# An antibody Fv against a basic surface of a LuxR family regulator

The binder covered a surface rich in arginine and lysine, formed by several helices, a connecting loop and the N-terminal segment of a LuxR family transcriptional regulator from a Betaproteobacteria bacterium.

Target sequence: MLRRRPQPEAHRRSRRASETETLNAFAATRGLTPAEMGVLTLLLDGKTPKEIAATRGVAISTVRTQLKRLFAKTGTRRQADLVRWALGGS

Starting antibody Fv: VH: QVQLLESGGKLVKPGGSLRLSCAASGFTDDDGAMIWIRQAPGKGLEWISYIYLVNDKAIYADSLMGRFTISRDNAKNSLYLQMNSLRTEDTAVYYCARERPVYDDDDKIVYVIDHWGQGTLVTVSS VL: DIVMTQSPLSLPVTPGEPASISCRSSQSLLDSNGYNNLEWYLQKPGQSPQLLIYLASNRASGVPDRFSGSGSGTDFTLKISRVEAEDAGVYYCMQNFQIPLTFGGGTKVEIK

A model of the two together, with the target as the first chain:
Amino acid sequence: MLRRRPQPEAHRRSRRASETETLNAFAATRGLTPAEMGVLTLLLDGKTPKEIAATRGVAISTVRTQLKRLFAKTGTRRQADLVRWALGGS
Amino acid sequence: QVQLLESGGKLVKPGGSLRLSCAASGFTDDDGAMIWIRQAPGKGLEWISYIYLVNDKAIYADSLMGRFTISRDNAKNSLYLQMNSLRTEDTAVYYCARERPVYDDDDKIVYVIDHWGQGTLVTVSS
Amino acid sequence: DIVMTQSPLSLPVTPGEPASISCRSSQSLLDSNGYNNLEWYLQKPGQSPQLLIYLASNRASGVPDRFSGSGSGTDFTLKISRVEAEDAGVYYCMQNFQIPLTFGGGTKVEIK
């Protein structure tokens, strides 16, 4: 298991209606399920996978499954790539 | 334990086709990816293609677009590389490799290429 | 594409002495989670590459503690505190930050 140092805030914690519409459009073109979209939205809010599991009331293994499917559907390999992709860096 | 064994490398003429195989064992989950990487004789390493285990979505190096296709057979736990329109510059040892997830204390995920096969030699020559 | 540049290209080393290998990337490998997405591999003569270091500084399982990785952003270093005969081979860095995955040109470590 990796050990990491505390990190600075990684990205914006808020979304505007225009950003939400753009994200929904990209998500639809990639075939994200509502559950996968929920995970992506919480990642954009700066939540860790551990926090996402707690917030959604699911096992961490469920979040891990949703993340690997998100990566494959978006062509990304990292949480940081997902954030860049969602914010228009794709 | 993870084991990867490539096969199918041989001598082919330019313009020819060849399919490489990679027999995989020692893992059953669908997280991470499998990868083809090649090494021309006396040269460095070059990434070729990447396939996600969860849904078999494939990504290719741009320089090889349209000539190579990666695929999997889950029933045989095998990875394939179909190579078409072969050129002399495709001469290399071809490795398959496995990329797996590693989690930190917050379950943030990174992927690491931690297992490689022994390679199979493809020679493209008249 | 991220270009990875290694130096030196060749490194003759006396057994028991330290060795240091440099890797520089054309853009930062430091992600927003604070991880440097760089791996080091050793390819011994006649063998396939084997993982030594991931995330710039984490030793892979079974790798001796004489190997250490350091650096951040664009500049990375692999150090071998006391080189042994079995450490001979070509060392590669690789960025695992984005597709396409790209490797350094290699550093050949020779035991004198």

All structures, and every gain, loss or lack of change in binding, were computed rather than measured. Residues are numbered sequentially along each chain, with H: and L: marking the binder's heavy and light chains and target residues left unprefixed. Each mutant was made from, and compared with, the best design so far, termed the template.

## The light-chain edge and the heavy chain around F71

The first mutant was L:N33S/L:F97L. L:N33, in CDR-L1, grazed R4, Q79 and A80, while L:F97, in CDR-L3, rested against R84. Introducing the pair was predicted to raise binding, and both changes entered the template. L:S33 had no stable contact and L:L97 only brushed R77, R78 and D81, so the contacts did not explain the gain.

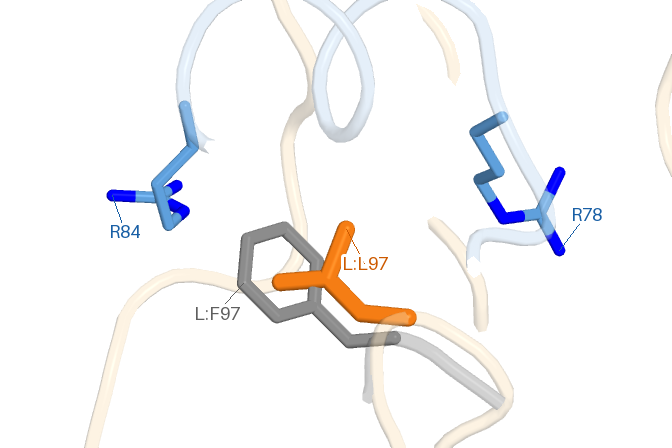
L:F97L with R78 and R84, showing the old side chain in gray, the new one in orange and target residues in blue. Dashes in these pictures mark polar contacts in a single prediction; the description keeps to bonds found in a majority of the models.

H:N55W/H:Y111Q replaced a CDR-H2 asparagine at the fringe of A72 and K73 and a CDR-H3 tyrosine lying against F71 and R77. The computed verdict on binding was unfavorable. H:W55 settled onto A72 and K73, and H:Q111 hydrogen-bonded to the R77 backbone but left F71. Lost aromatic packing may have mattered, although the changes were not separated.

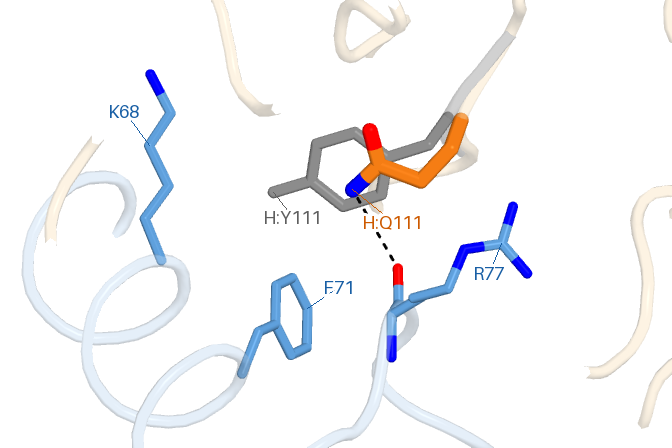
H:Y111Q with K68, F71 and R77.

H:Y52W/H:I59V lay within CDR-H2. H:Y52 covered F71, A72 and G75 and hydrogen-bonded to the T76 backbone, whereas H:I59 just reached G75. In silico, affinity declined steeply. H:W52 met F71, A72 and R77 without that hydrogen bond, H:V59 had no lasting contact, and R77 lost its hydrogen bond to H:Y50 and its packing with H:Y111. Crowding by the indole or poorer loop support from valine could have been responsible.

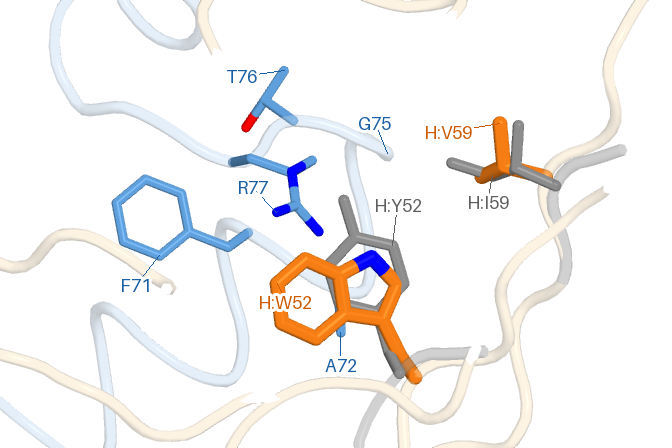
H:Y52W/H:I59V with F71, A72, G75, T76 and R77.

H:E99D shortened the CDR-H3 acid that formed a salt bridge with R77. The change was predicted to lower binding. The bridge survived, but hydrogen bonds from H:K57 to K73 and from L:N96 to R78 disappeared, suggesting that a shorter reach forced adjustments elsewhere.

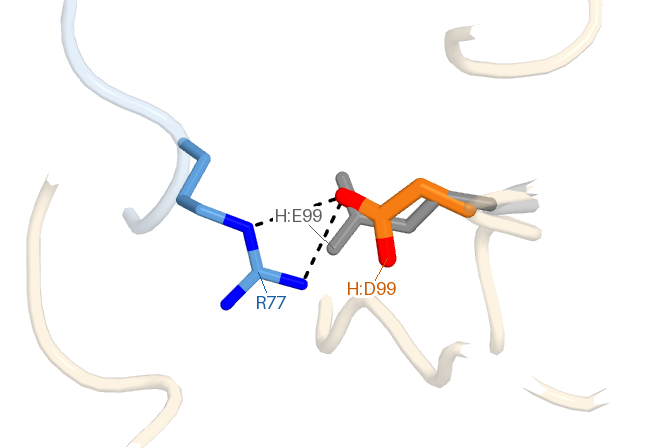
H:E99D with R77.

H:Y52L removed the ring over F71, A72 and G75, together with its hydroxyl. Here the modelled binding verdict was neutral, and the template kept tyrosine. The binder shifted, placing H:L52 against A72, G75 and R77, while H:Y50 and H:N55 found hydrogen bonds to the target backbone and H:D31 took over the K68 salt bridge from H:D30. These rearrangements probably offset the loss.

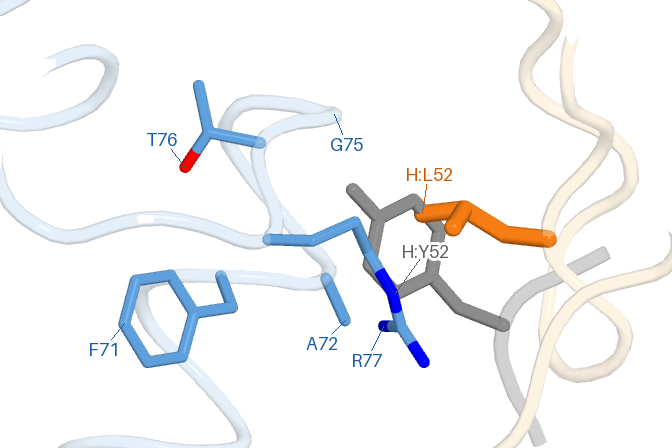
H:Y52L with F71, A72, G75, T76 and R77.

## Polar contacts at R64, K73 and R78

H:D107R reversed the charge of a CDR-H3 residue that lay against I60 and formed a salt bridge with R64. Computed affinity fell far below that of the template. No reliable arrangement of the complex emerged, plausibly because an attraction to R64 had become a repulsion.

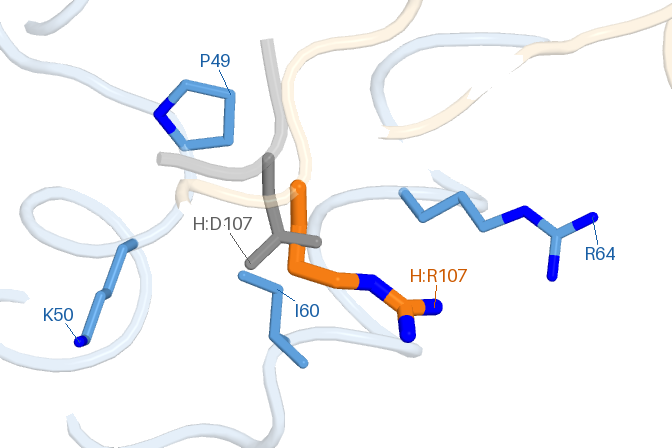
H:D107R with P49, K50, I60 and R64.

H:K57W replaced a CDR-H2 lysine hydrogen-bonded to the K73 backbone. Introducing tryptophan was predicted to weaken binding. The indole merely skimmed A72, apparently giving up a polar contact for little packing in return.

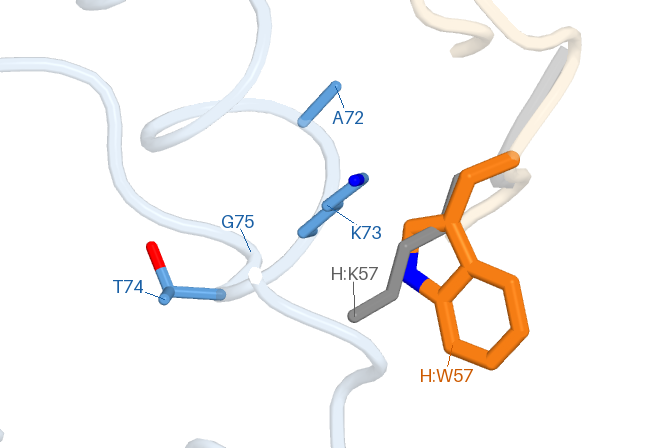
H:K57W with A72, K73, T74 and G75.

L:N37Y enlarged a CDR-L1 residue that hydrogen-bonded to R78. The predicted effect on binding was favorable, and the change joined the template. L:Y37 lay against R78, which also gained a salt bridge with L:D31 and both packing and a backbone hydrogen bond from L:L97, while losing its bond to L:N96. The ring may have held the arginine where these neighbors could engage it.

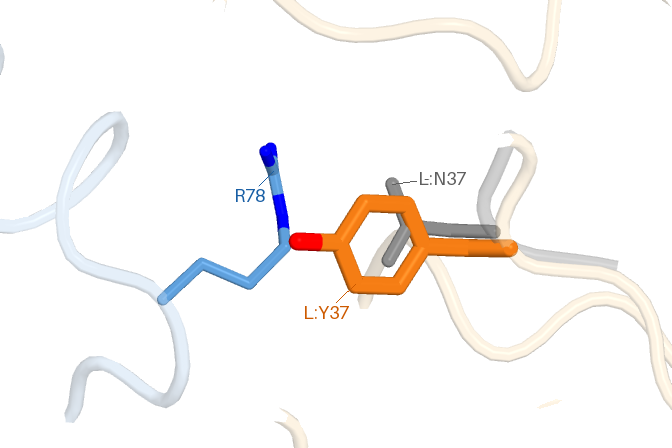
L:N37Y with R78.

## Isoleucines facing L67 and G75

H:I109D/L:Y37M altered a CDR-H3 isoleucine resting on L67 and the tyrosine beside R78. In silico, affinity dropped sharply, and the binder could not be placed with confidence. A carboxylate beside a hydrophobic residue was a likely burden, but losing the ring at R78 could also have contributed.

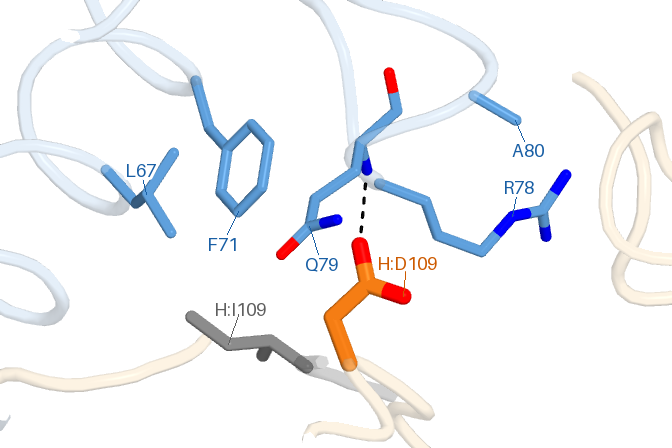
H:I109D with L67, F71, R78, Q79 and A80.

H:I59N put a polar amide at a position that only grazed G75. This change was predicted to lower binding greatly. H:N59 made no persistent contact, and so small a difference at the interface did not account for the result. Isoleucine may instead have supported CDR-H2 from within the antibody.

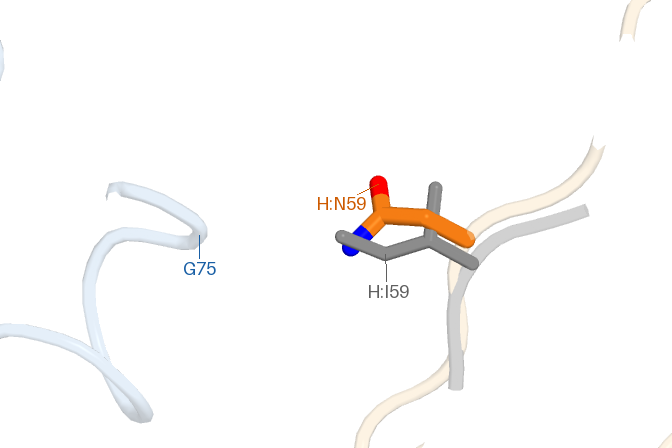
H:I59N with G75.

H:I109L exchanged the residue against L67 for its isomer. The computed binding verdict was strongly unfavorable, with no dependable model of the complex. Since size and hydrophobicity were conserved, the shape of isoleucine, or the backbone conformation encouraged by its β-branch, probably mattered.

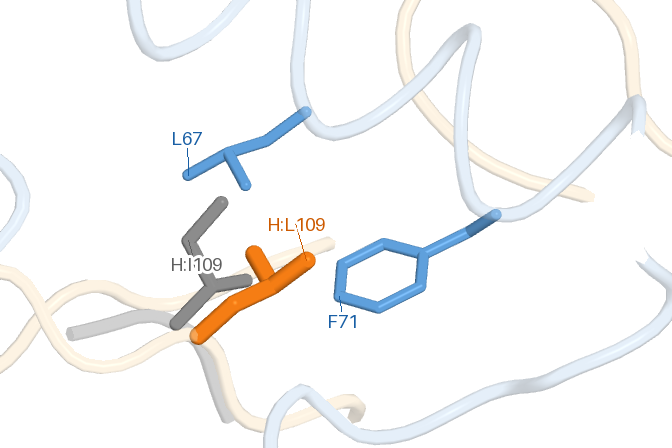
H:I109L with L67 and F71.

## The acidic residues of CDR-H3

H:E99R made the salt-bridge partner of R77 basic. Modelled affinity declined severely relative to the template, and the binder's position became uncertain. Repulsion between the arginines was the likely cause; taken with H:E99D, this suggested that both charge and reach counted.

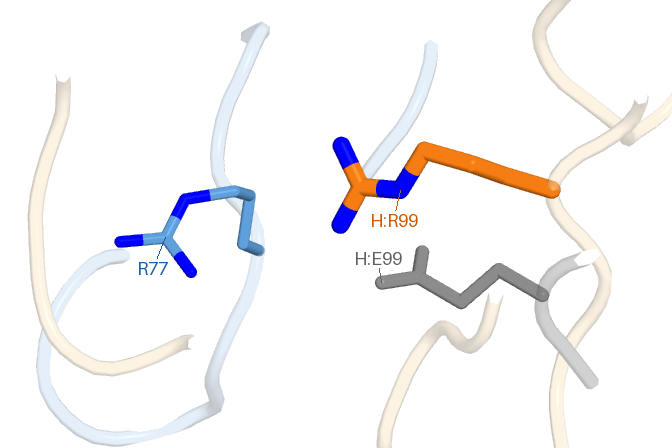
H:E99R with R77.

H:D107W/L:N96W replaced the aspartate at I60 and R64 and a CDR-L3 asparagine hydrogen-bonded to R77. Introducing the tryptophans was predicted to reduce binding substantially, and no trustworthy binding geometry resulted. Each swapped an arginine's polar partner for a bulky ring, so either could have caused the loss.

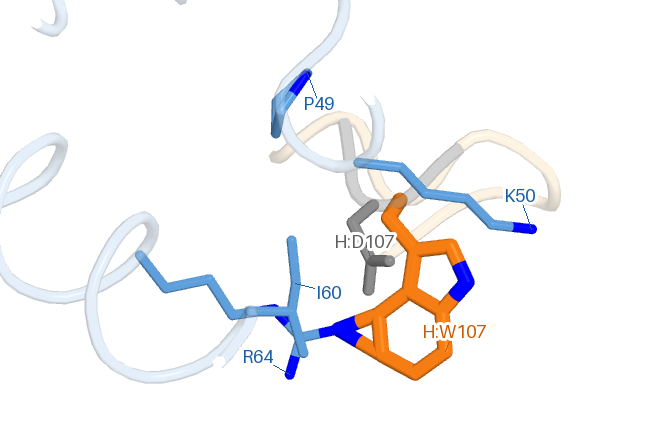
H:D107W with P49, K50, I60 and R64.

## The margins near Q79 and A72

H:K108Y replaced a CDR-H3 lysine in only glancing contact with T48, P49 and Q79. The computed verdict on binding was favorable, and the mutant became the template. H:Y108 lay against R4 and Q79, while H:V102 gained contact with L2, and H:D104 with L2 and R4. Tyrosine probably helped by supplying a broad packing face and removing a positive charge, which had sat near R4 in the starting design.

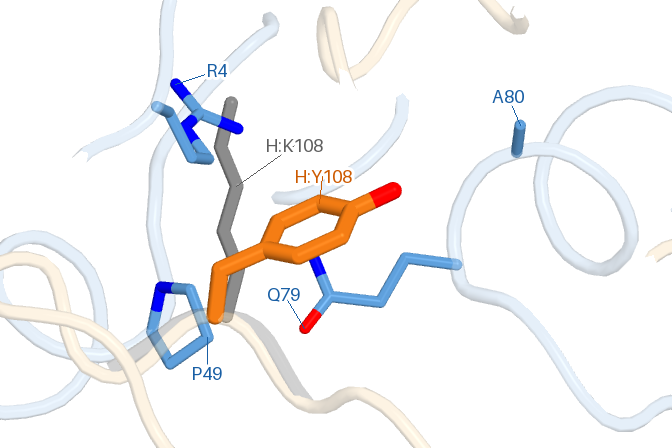
H:K108Y, with the old binder laid onto the new pose, beside R4, P49, Q79 and A80.

H:N55D added a negative charge where asparagine lightly touched A72 and K73. In silico, affinity declined, and the template was retained. H:D55 only brushed A72 and formed no salt bridge with K73, while H:Y52 lost a hydrogen bond to the G75 backbone. The carboxylate may have paid a desolvation cost without finding a partner.

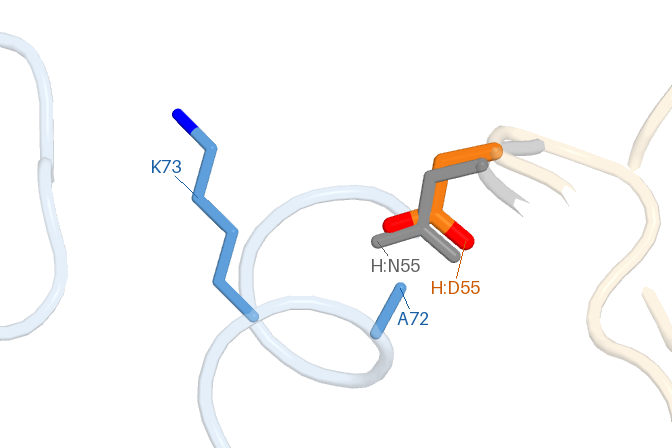
H:N55D with A72 and K73.

## The interface as a whole

The best design carried H:K108Y/L:N33S/L:N37Y/L:F97L. Its interface was modelled with confidence, and its predicted binding was far better than that of the starting Fv.

Final sequences: VH: QVQLLESGGKLVKPGGSLRLSCAASGFTDDDGAMIWIRQAPGKGLEWISYIYLVNDKAIYADSLMGRFTISRDNAKNSLYLQMNSLRTEDTAVYYCARERPVYDDDDYIVYVIDHWGQGTLVTVSS VL: DIVMTQSPLSLPVTPGEPASISCRSSQSLLDSSGYNYLEWYLQKPGQSPQLLIYLASNRASGVPDRFSGSGSGTDFTLKISRVEAEDAGVYYCMQNLQIPLTFGGGTKVEIK

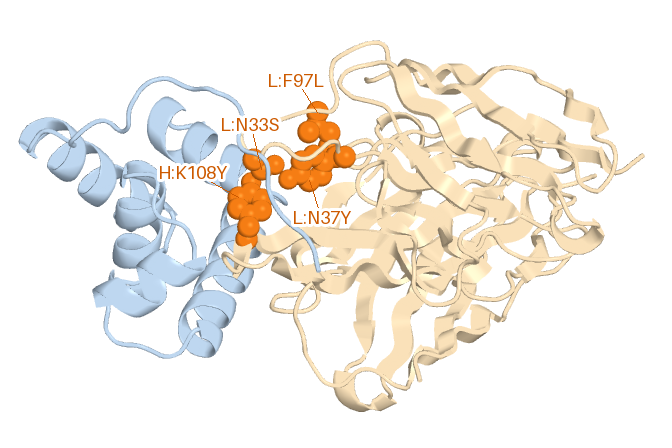
The whole final complex, with the target in pale blue, the binder in pale orange and side chains that differ from the start as orange spheres.

The predictions favored a binder that met this target's arginines with well-placed acids and aromatic faces: glutamate at H:99 for R77, aspartate at H:107 for R64, and tyrosines at L:37 for R78 and H:108 for R4. They preferred isoleucine at H:109, against L67, and at H:59, despite its scant contact. Elsewhere in CDR-H2 they favored lysine at H:57 for the K73 backbone and asparagine at H:55, and accepted tyrosine or leucine at H:52. Serine at L:33 and leucine at L:97 were supported only as a pair.

The changes to avoid were reversing either CDR-H3 salt bridge tested, shortening H:E99 and replacing either isoleucine, even with leucine at H:109. Every mutant that introduced tryptophan was predicted to bind less well, although most carried a second change. Even on so basic a surface, the predictions did not reward an added acid that lacked a cationic partner.